A tryptophan on a β-strand marks the binding site of this target, a DUF3224 domain-containing protein from Streptomycetaceae. Its broad indole ring lies between the CDR2 and CDR3 loops of the binder, a 119-residue nanobody.

Target sequence: MTQMRIQATFVVDVWDGTDDDQVDGGPVTGRVELTKTYTEGDVKGSATGHMVTTQGPGGAAYVAQERVTGIMGGRTGTFVLEHRATQVPGTDPVTWAGIVPGSGTGELAGVSGEGSLGHGTLDLQVEFATDGAA

Starting nanobody: QVQLVESGGGMVQPGGSLRLSCAASGFDFDMYAMSWVRRAPGKGPEWVSYIIRLGGAILYADSVKGRFTISRDNAKNTLYLQMNSLKPEDTALYYCARANWNTGKIDYWGQGTQVTVSS

Folding the sequences together gives this model.
């Protein structure tokens, strides 16, 4: 197994969402379909993702999953990244990101990792499967 | 009362740069998606860029990618648009806008600041 800190940047290319009905005095919930391009750093490629959102007077949160296709840490394949964040007004968001176990394909088969997602940035501690692990 | 006040517009030659600012008040700025929208003479509104804090989304219209940079300073309640490599077709009234997180739909507009790109 090979451990690597993965740092990358991305842009969002498509953001296509809808709101659910709003409850008076309560949060708005909704969903978003998105695509990304991973542009610089240890991930190069594209992603398609799905997000569910809640935003209200006391804060906001989302959960998402996205399939990334490309190269991570020099290895070609796909993986699914799960991520979420919560924010209360006047604070920085609390974020988490993780590779869905078993989601890696190609040279990424058996990959695992977790970390966080920033503003246009991804930071993961990743473990790649070794040749001896097969 | 939600208020959005743009500044930084002006006249510039093609290839030049401008930095637009938008001062926001009357709402929790750090909790909202924000947008720049422009209206060229004789045309309807065209979204330019969109920024959300939660989820890390920054989006640009194809016509401005690589030339414009949206940013925000949540401590100062200020939205910015750095515009480089300006072209005559960028001539427009530029509005700061508060946007719905999911849909990008605008619920509050500023009064706009004029950008004119001509020789």
């Amino acid at each position: 197994m090979t451990q690597m800190r993965i740092q990358a940047t991305f842009v969002v290319d498509v953001w296509d969402g809808t709101d659910d009905d709003q409850v008076d005095g309560g949060p708005v919930t909704g969903r978003v379909e998105l695509t990304k391009t991973y542009t610089e750093g240890d991930v190069k490629g594209s992603a398609t993702g799905h997000m569910v959102t809640t935003q209200g007077p006391g804060g906001a949160a989302y959960v998402a999953q996205e399939r990334v296709t490309g190269i991570m840490g020099g290895r070609t394949g796909t993986f699914v990244l799960e991520h979420r964040a919560t924010q209360v007004p006047g604070t920085d968001p609390v974020t988490w990101a993780g590779i869905v176990p078993g989601s890696g394909t190609g040279e990424l088969a058996g990959v695992s990792g977790e970390g966080s997602l920033g503003h246009g940035t991804l930071d993961l501690q990743v473990e790649f499967a070794t040749d001896g692990a097969a | 009362q939600v208020q959005l006040v743009e500044s930084g517009g002006g006249m510039v030659q093609p290839g030049g740069s401008l930095r637009l600012s938008c001062a926001a008040s009357g709402f929790d700025f750090d909790m909202y998606a924000m947008s720049w929208v422009r209206r060229a003479p004789g045309k309807g509104p065209e979204w330019v860029s969109y920024i959300i804090r939660l989820g890390g989304a920054i989006l640009y219209a194809d016509s401005v990618k690589g030339r414009f940079t949206i940013s925000r300073d949540n401590a100062k309640n200020t939205l910015y648009l750095q515009m480089n490599s300006l072209k005559p077709e960028d001539t427009a009234l530029y509005y700061c806008a508060r946007a719905n997180w999911n849909t990008g739909k605008i619920d509050y507009w500023g009064q706009g600041t004029q950008v004119t790109v001509s020789s």

Residues are numbered sequentially along each chain, not by an antibody scheme. All structures and binding changes here are computed, and none is confirmed by measurement.

At the start, the binder's Y50, I52, A57, L59 and W101 surround that tryptophan, target W15, while CDR1 lies along the target from Q87 to G90. Each mutant is built from and compared with the reference, the best design so far, which is initially the starting nanobody. Mutations are always in the binder.

Relative to the reference, I58W in CDR2 makes the predicted interaction neither stronger nor weaker. Isoleucine rests against target H119, and tryptophan extends that contact to G120. Covering more of this loop brings no evident benefit, so I58 stays.

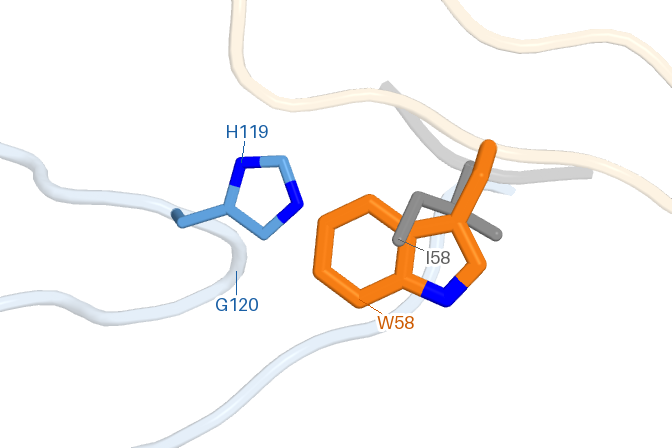
I58W beside target H119 and G120, with the old side chain in gray, the new one in orange and the target's residues in blue. Throughout, dashed lines are the polar contacts of just the one model drawn; the text goes by what most predictions agree on, which may be fewer bonds.

R53K, also in CDR2, leaves the modelled hold on the target about as it was. Arginine touches target Q87 and forms a salt bridge with D92. Lysine keeps the charge and the Q87 contact, but gives up the bridge and meets target P93. The exchange may simply be an even one, and R53 is retained.

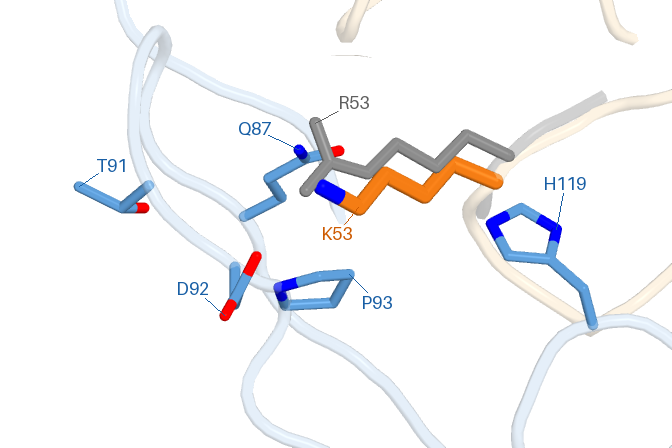
R53K with target Q87, T91, D92, P93 and H119.

In the G104L mutant, the binder's hold is predicted to be stronger. Glycine at this CDR3 position makes no lasting contact, whereas leucine lies against target W15. Elsewhere, binder Y60 gains contact with target V11, and binder N102 loses a main-chain hydrogen bond to target G17. Burying more of the indole under a nonpolar side chain probably outweighs that loss. This mutant becomes the reference.

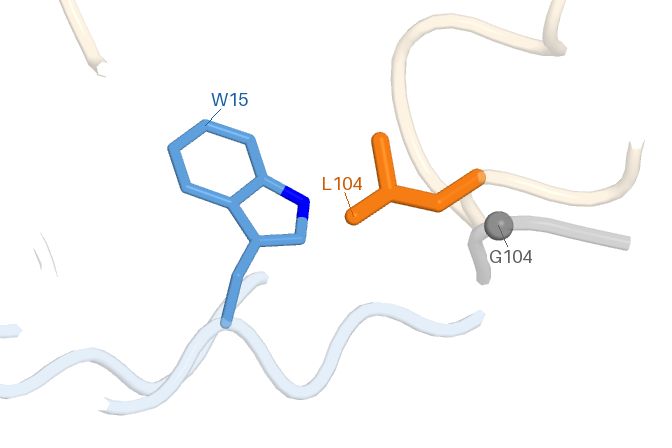
G104L next to target W15.

Applied to the new reference, A57L in CDR2 strongly disfavors predicted binding. Alanine sits against target V12 and W15, and leucine touches both and reaches F10 too. The contacts alone do not explain so large a setback, though a space suited to a methyl group may take a branched side chain only with strain. A57 stays.

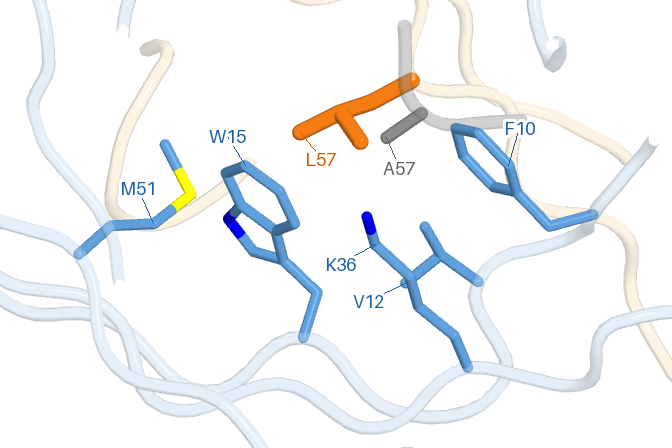
A57L among target F10, V12, W15, K36 and M51.

Carrying G55A in CDR2, the binder is expected to attach more firmly. Glycine only grazes target F10, Y62 and L117, while alanine settles against W15 and Y62. Binder R53 also picks up target H119, and binder N100 gains a hydrogen bond to target Q55. The methyl plausibly fills a small gap beside the aromatic rings, and it may also restrain the loop. G55A joins G104L in the reference.

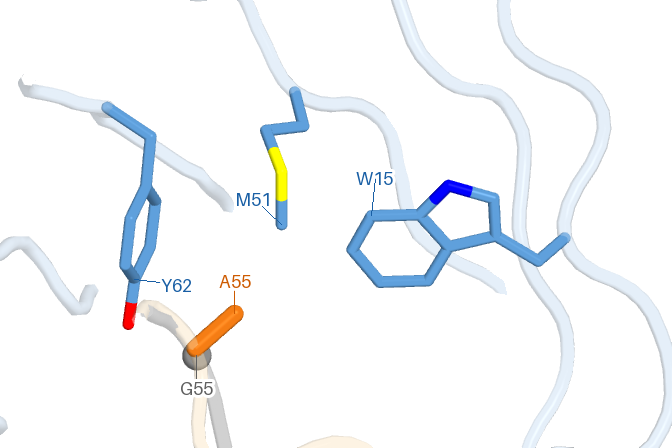
G55A with target W15, M51 and Y62.

Compared with that reference, N102R in CDR3 makes the computed interaction stronger. Asparagine hydrogen-bonds to target D19, T53 and the backbone of T18. Arginine instead forms a salt bridge with D19 and lies along T53 and Q55, preserving the bond from its own backbone to target W15. Pairing a positive charge with the aspartate is a likely source of the gain, although neighbors shift too: binder R53 gains a hydrogen bond to the backbone of target T91, for example, and binder N100 loses its bond to Q55. N102R is carried forward with G55A and G104L.

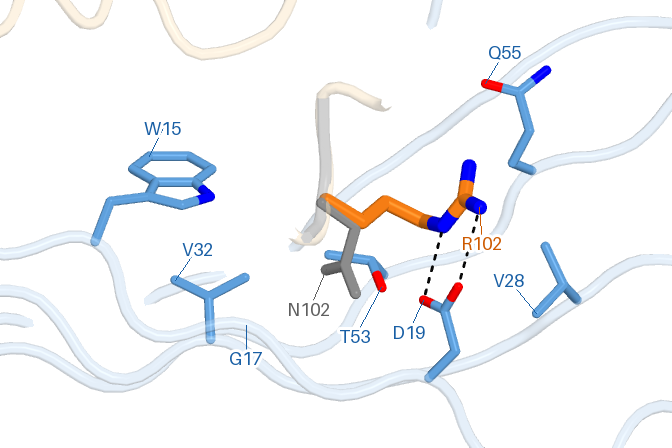
N102R with target residues including W15, D19, T53 and Q55.

D30Q in CDR1 leaves the predicted grip much like that of the updated reference. Aspartate hydrogen-bonds to the backbone of target G90, and its own backbone bonds to target Q87. Glutamine loses these bonds and only brushes the surface. Binder D28 takes over the bond to G90, which may compensate. The reference keeps D30.

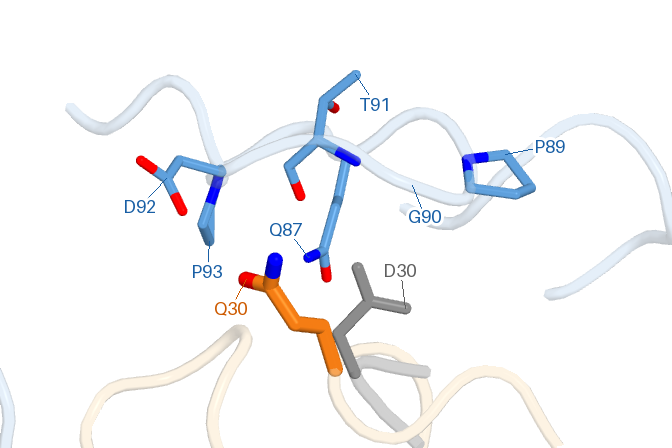
D30Q beside target Q87 and the loop from P89 to P93.

In the D28S mutant, the modelled hold is essentially unchanged. This CDR1 aspartate scarcely reaches target P89, and serine has no persistent partner at all. A residue so far out on the rim seems to have little to lose, and the mutation is not kept.

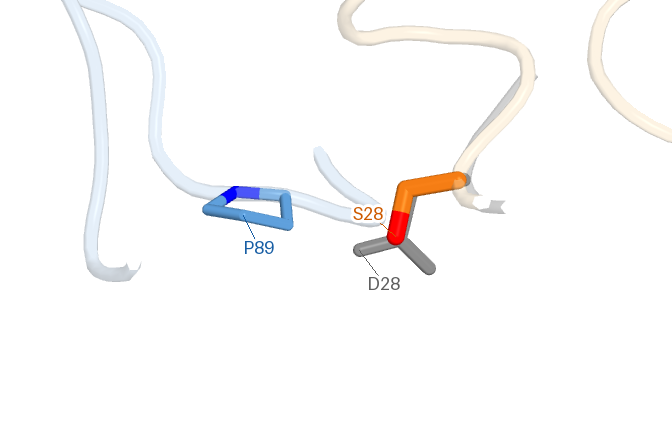
D28S near target P89.

Introduced into the reference, G56A in CDR2 is predicted to be binding-neutral. Glycine shares a main-chain hydrogen bond with target G120. Alanine preserves it and adds contact with target L117 and G118, to no apparent advantage. The same added methyl helps at position 55, so its value evidently depends on its surroundings. G56 remains.

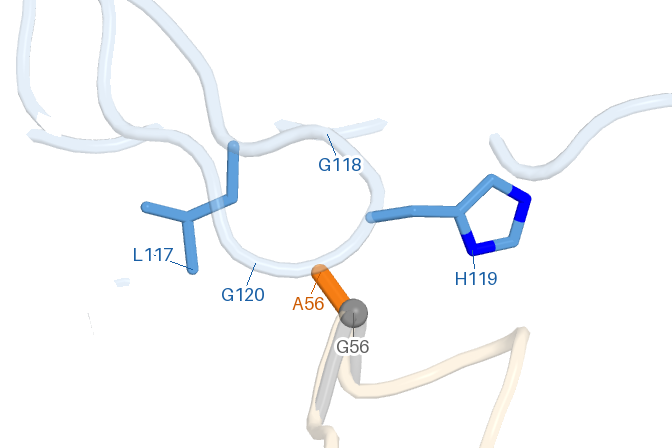
G56A along target L117, G118, H119 and G120.

With W101P in CDR3, the binder is expected to attach less firmly. Tryptophan fits against target W15, T53 and A60 and hydrogen-bonds to Q55, whereas proline retains only the backbone bond to W15. Binder L54 gains contact with target W15 and M51, but binder D30 loses its bonds to target Q87 and G90. Removing the large ring probably leaves a space that the neighbors cannot make up for. W101 stays.

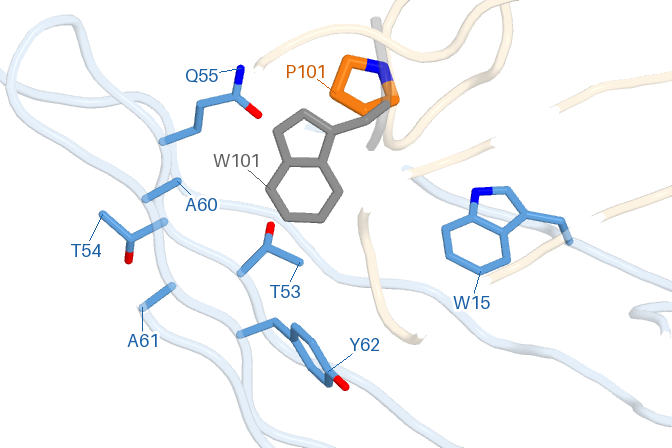
W101P with target residues including W15, T53, Q55 and A60.

Against the reference, G56N makes the computed interaction no stronger and no weaker. Asparagine keeps glycine's main-chain bond to target G120, touches L117 and G118, and adds a hydrogen bond to the L117 backbone. A new hydrogen bond often just replaces one made with water, which could be why nothing is gained. The reference is unchanged.

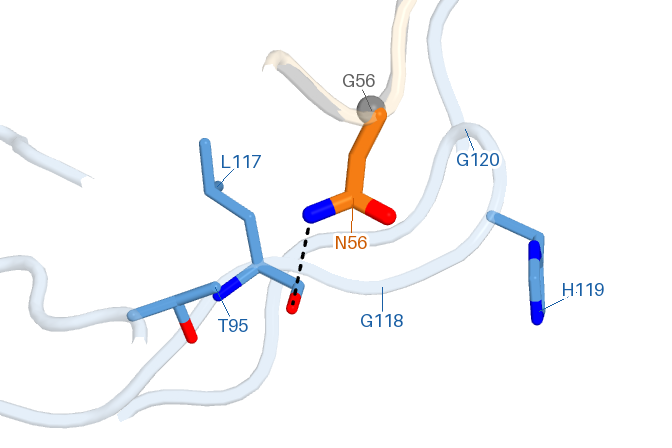
G56N with target T95 and the stretch from L117 to G120.

W101H leaves the predicted hold far looser than that of the reference. Histidine touches and hydrogen-bonds to target Q55, but loses tryptophan's contacts with W15, T53 and A60, along with the backbone bond to W15. The bonds from binder D30 disappear again. A smaller, more polar ring apparently cannot supply the indole's packing, even when the Q55 bond survives. The mutant is set aside.

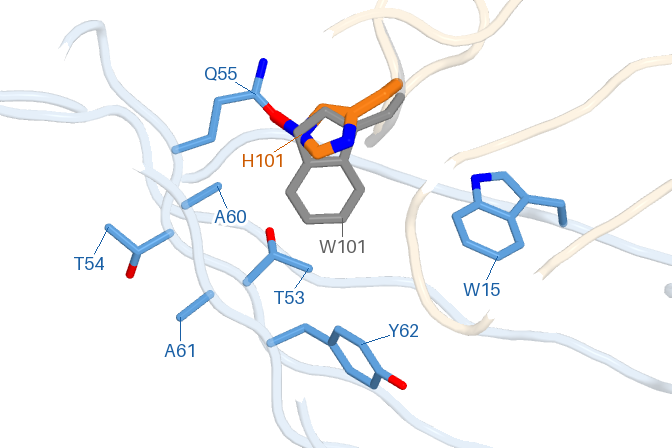
W101H amid target W15, T53 to Q55, and A60 to Y62.

In the T103H mutant, the computed hold is about the same. Threonine at this CDR3 position lies against target G17 and T18. Histidine keeps G17 and trades T18 for a hydrogen bond to D19, while binder R102 exchanges contact with target T53 for V28. These gains and losses seem to cancel, and T103 is retained.

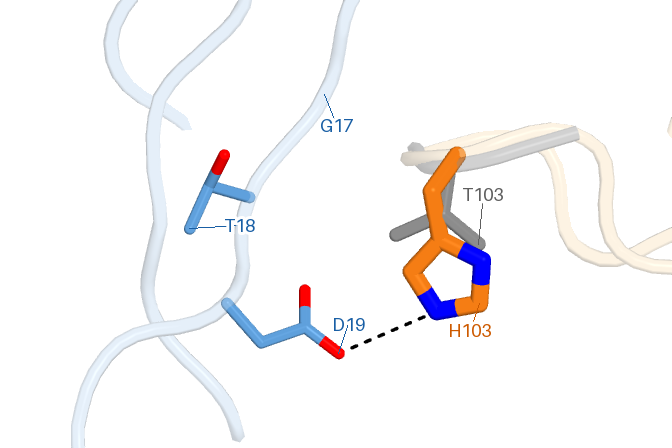
T103H beside target G17, T18 and D19.

Applied to the reference, L104I is neutral for predicted binding. Leucine and isoleucine both lean on target W15, which suggests that nonpolar cover for the ring matters more than where the side chain branches. L104 stays.

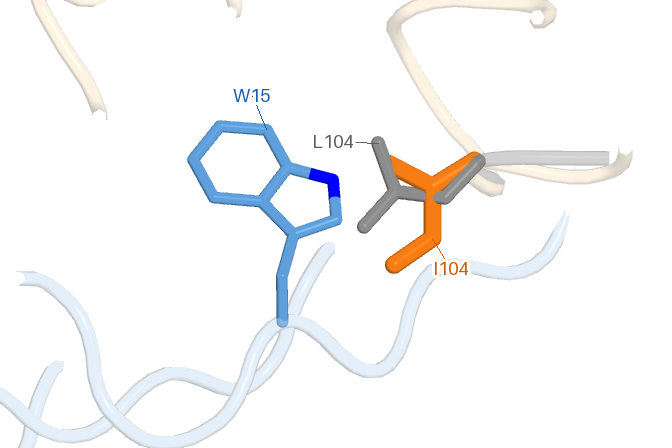
L104I next to target W15.

Carrying G56E, the binder is expected to attach about as firmly as the reference. Glutamate lacks glycine's main-chain bond to target G120, but touches L117 and G118 and hydrogen-bonds to the backbone of H119. With nonpolar, polar and charged replacements all faring alike, this position appears permissive. G56 is kept.

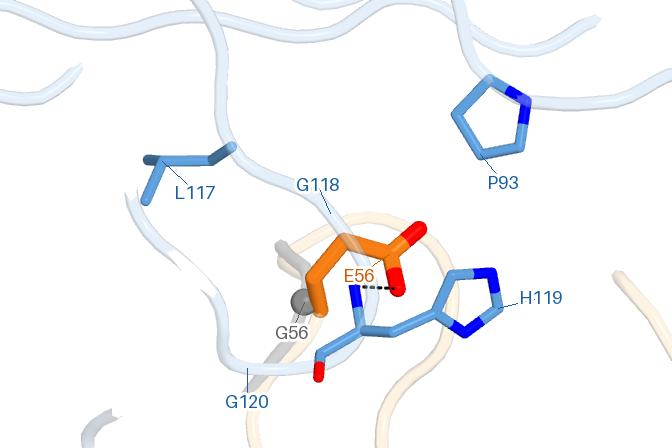
G56E with target P93 and residues L117 to G120.

Relative to the reference, D30S neither strengthens nor weakens the modelled interaction. Serine retains the backbone bond to target Q87 but drops aspartate's bond to G90. Taken with D30Q, this suggests that the acidic side chain is dispensable, though replacing it offers nothing. D30 remains.

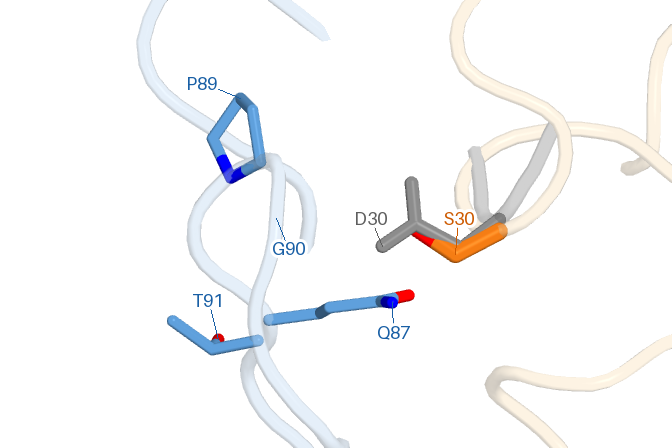
D30S near target Q87, P89, G90 and T91.

W101Y leaves the binder's predicted hold much looser. Tyrosine keeps the backbone bond to target W15, touches T53 and Q55, and hydrogen-bonds to the T54 backbone, yet lacks tryptophan's packing against W15 and A60. Binder L54 also loses contact with target A60, A61 and A85. An aromatic ring alone seems insufficient: like proline and histidine, tyrosine fails to span W15 and A60. The contacts do not make clear why both aromatic replacements fare worse than proline. W101 is retained.

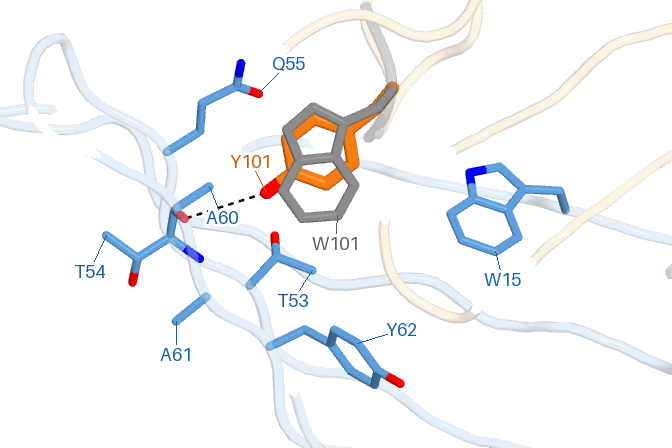
W101Y with target residues including W15, T53, T54, Q55 and A60.

In the L54F mutant, the computed hold hardly changes. Leucine at this CDR2 position spreads across target A60, A61, Y62, A85, T86, Q87 and P93. Phenylalanine covers most of that patch but misses T86 and P93. Target W15 meanwhile loses its packing with binder W101 and gains binder L59, so losing that W101 contact alone need not be costly. The patch seems to accept either hydrophobic side chain, and L54 stays.

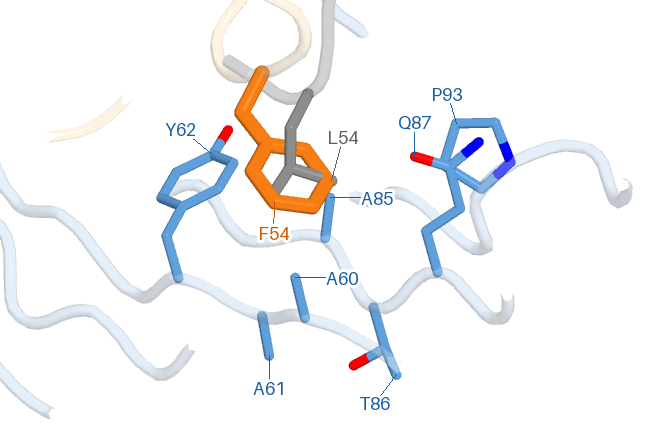
L54F against target A60 to Y62, A85 to Q87, and P93.

The best design of the series carries G55A, N102R and G104L. It is predicted to bind far better than the starting nanobody, and its interface is modelled with confidence.

Final sequence: QVQLVESGGGMVQPGGSLRLSCAASGFDFDMYAMSWVRRAPGKGPEWVSYIIRLAGAILYADSVKGRFTISRDNAKNTLYLQMNSLKPEDTALYYCARANWRTLKIDYWGQGTQVTVSS

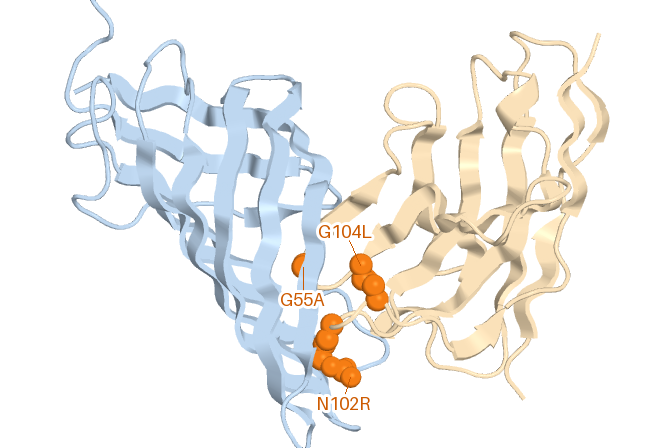
The whole final complex, with the target in pale blue, the binder in pale orange and the side chains of G55A, N102R and G104L as orange spheres.

What the predictions favor against this target is a close nonpolar fit around its W15, supplied by the binder's I52, A55, A57, W101 and L104. Size has to suit each position. Tryptophan is preferred at 101, where it also reaches target T53, Q55 and A60. Alanine does better than glycine at 55 and far better than leucine at 57, while 104 takes leucine or isoleucine. Nearby, leucine or phenylalanine at binder position 54 covers the patch around target Y62 and A85.

Around this core, the predictions favor arginine at binder position 102, opposite target D19. The final model also has salt bridges from binder R53 to target D92 and from binder K65 to target D13, although lysine does as well at 53 and position 65 is untested. Binder positions 28, 30, 56, 58 and 103 tolerate the mutations tried without rewarding them, even where contacts are added. The changes to avoid are extra bulk at 57, a return to glycine at 55 or 104, and replacement of the tryptophan at 101, even by another aromatic residue.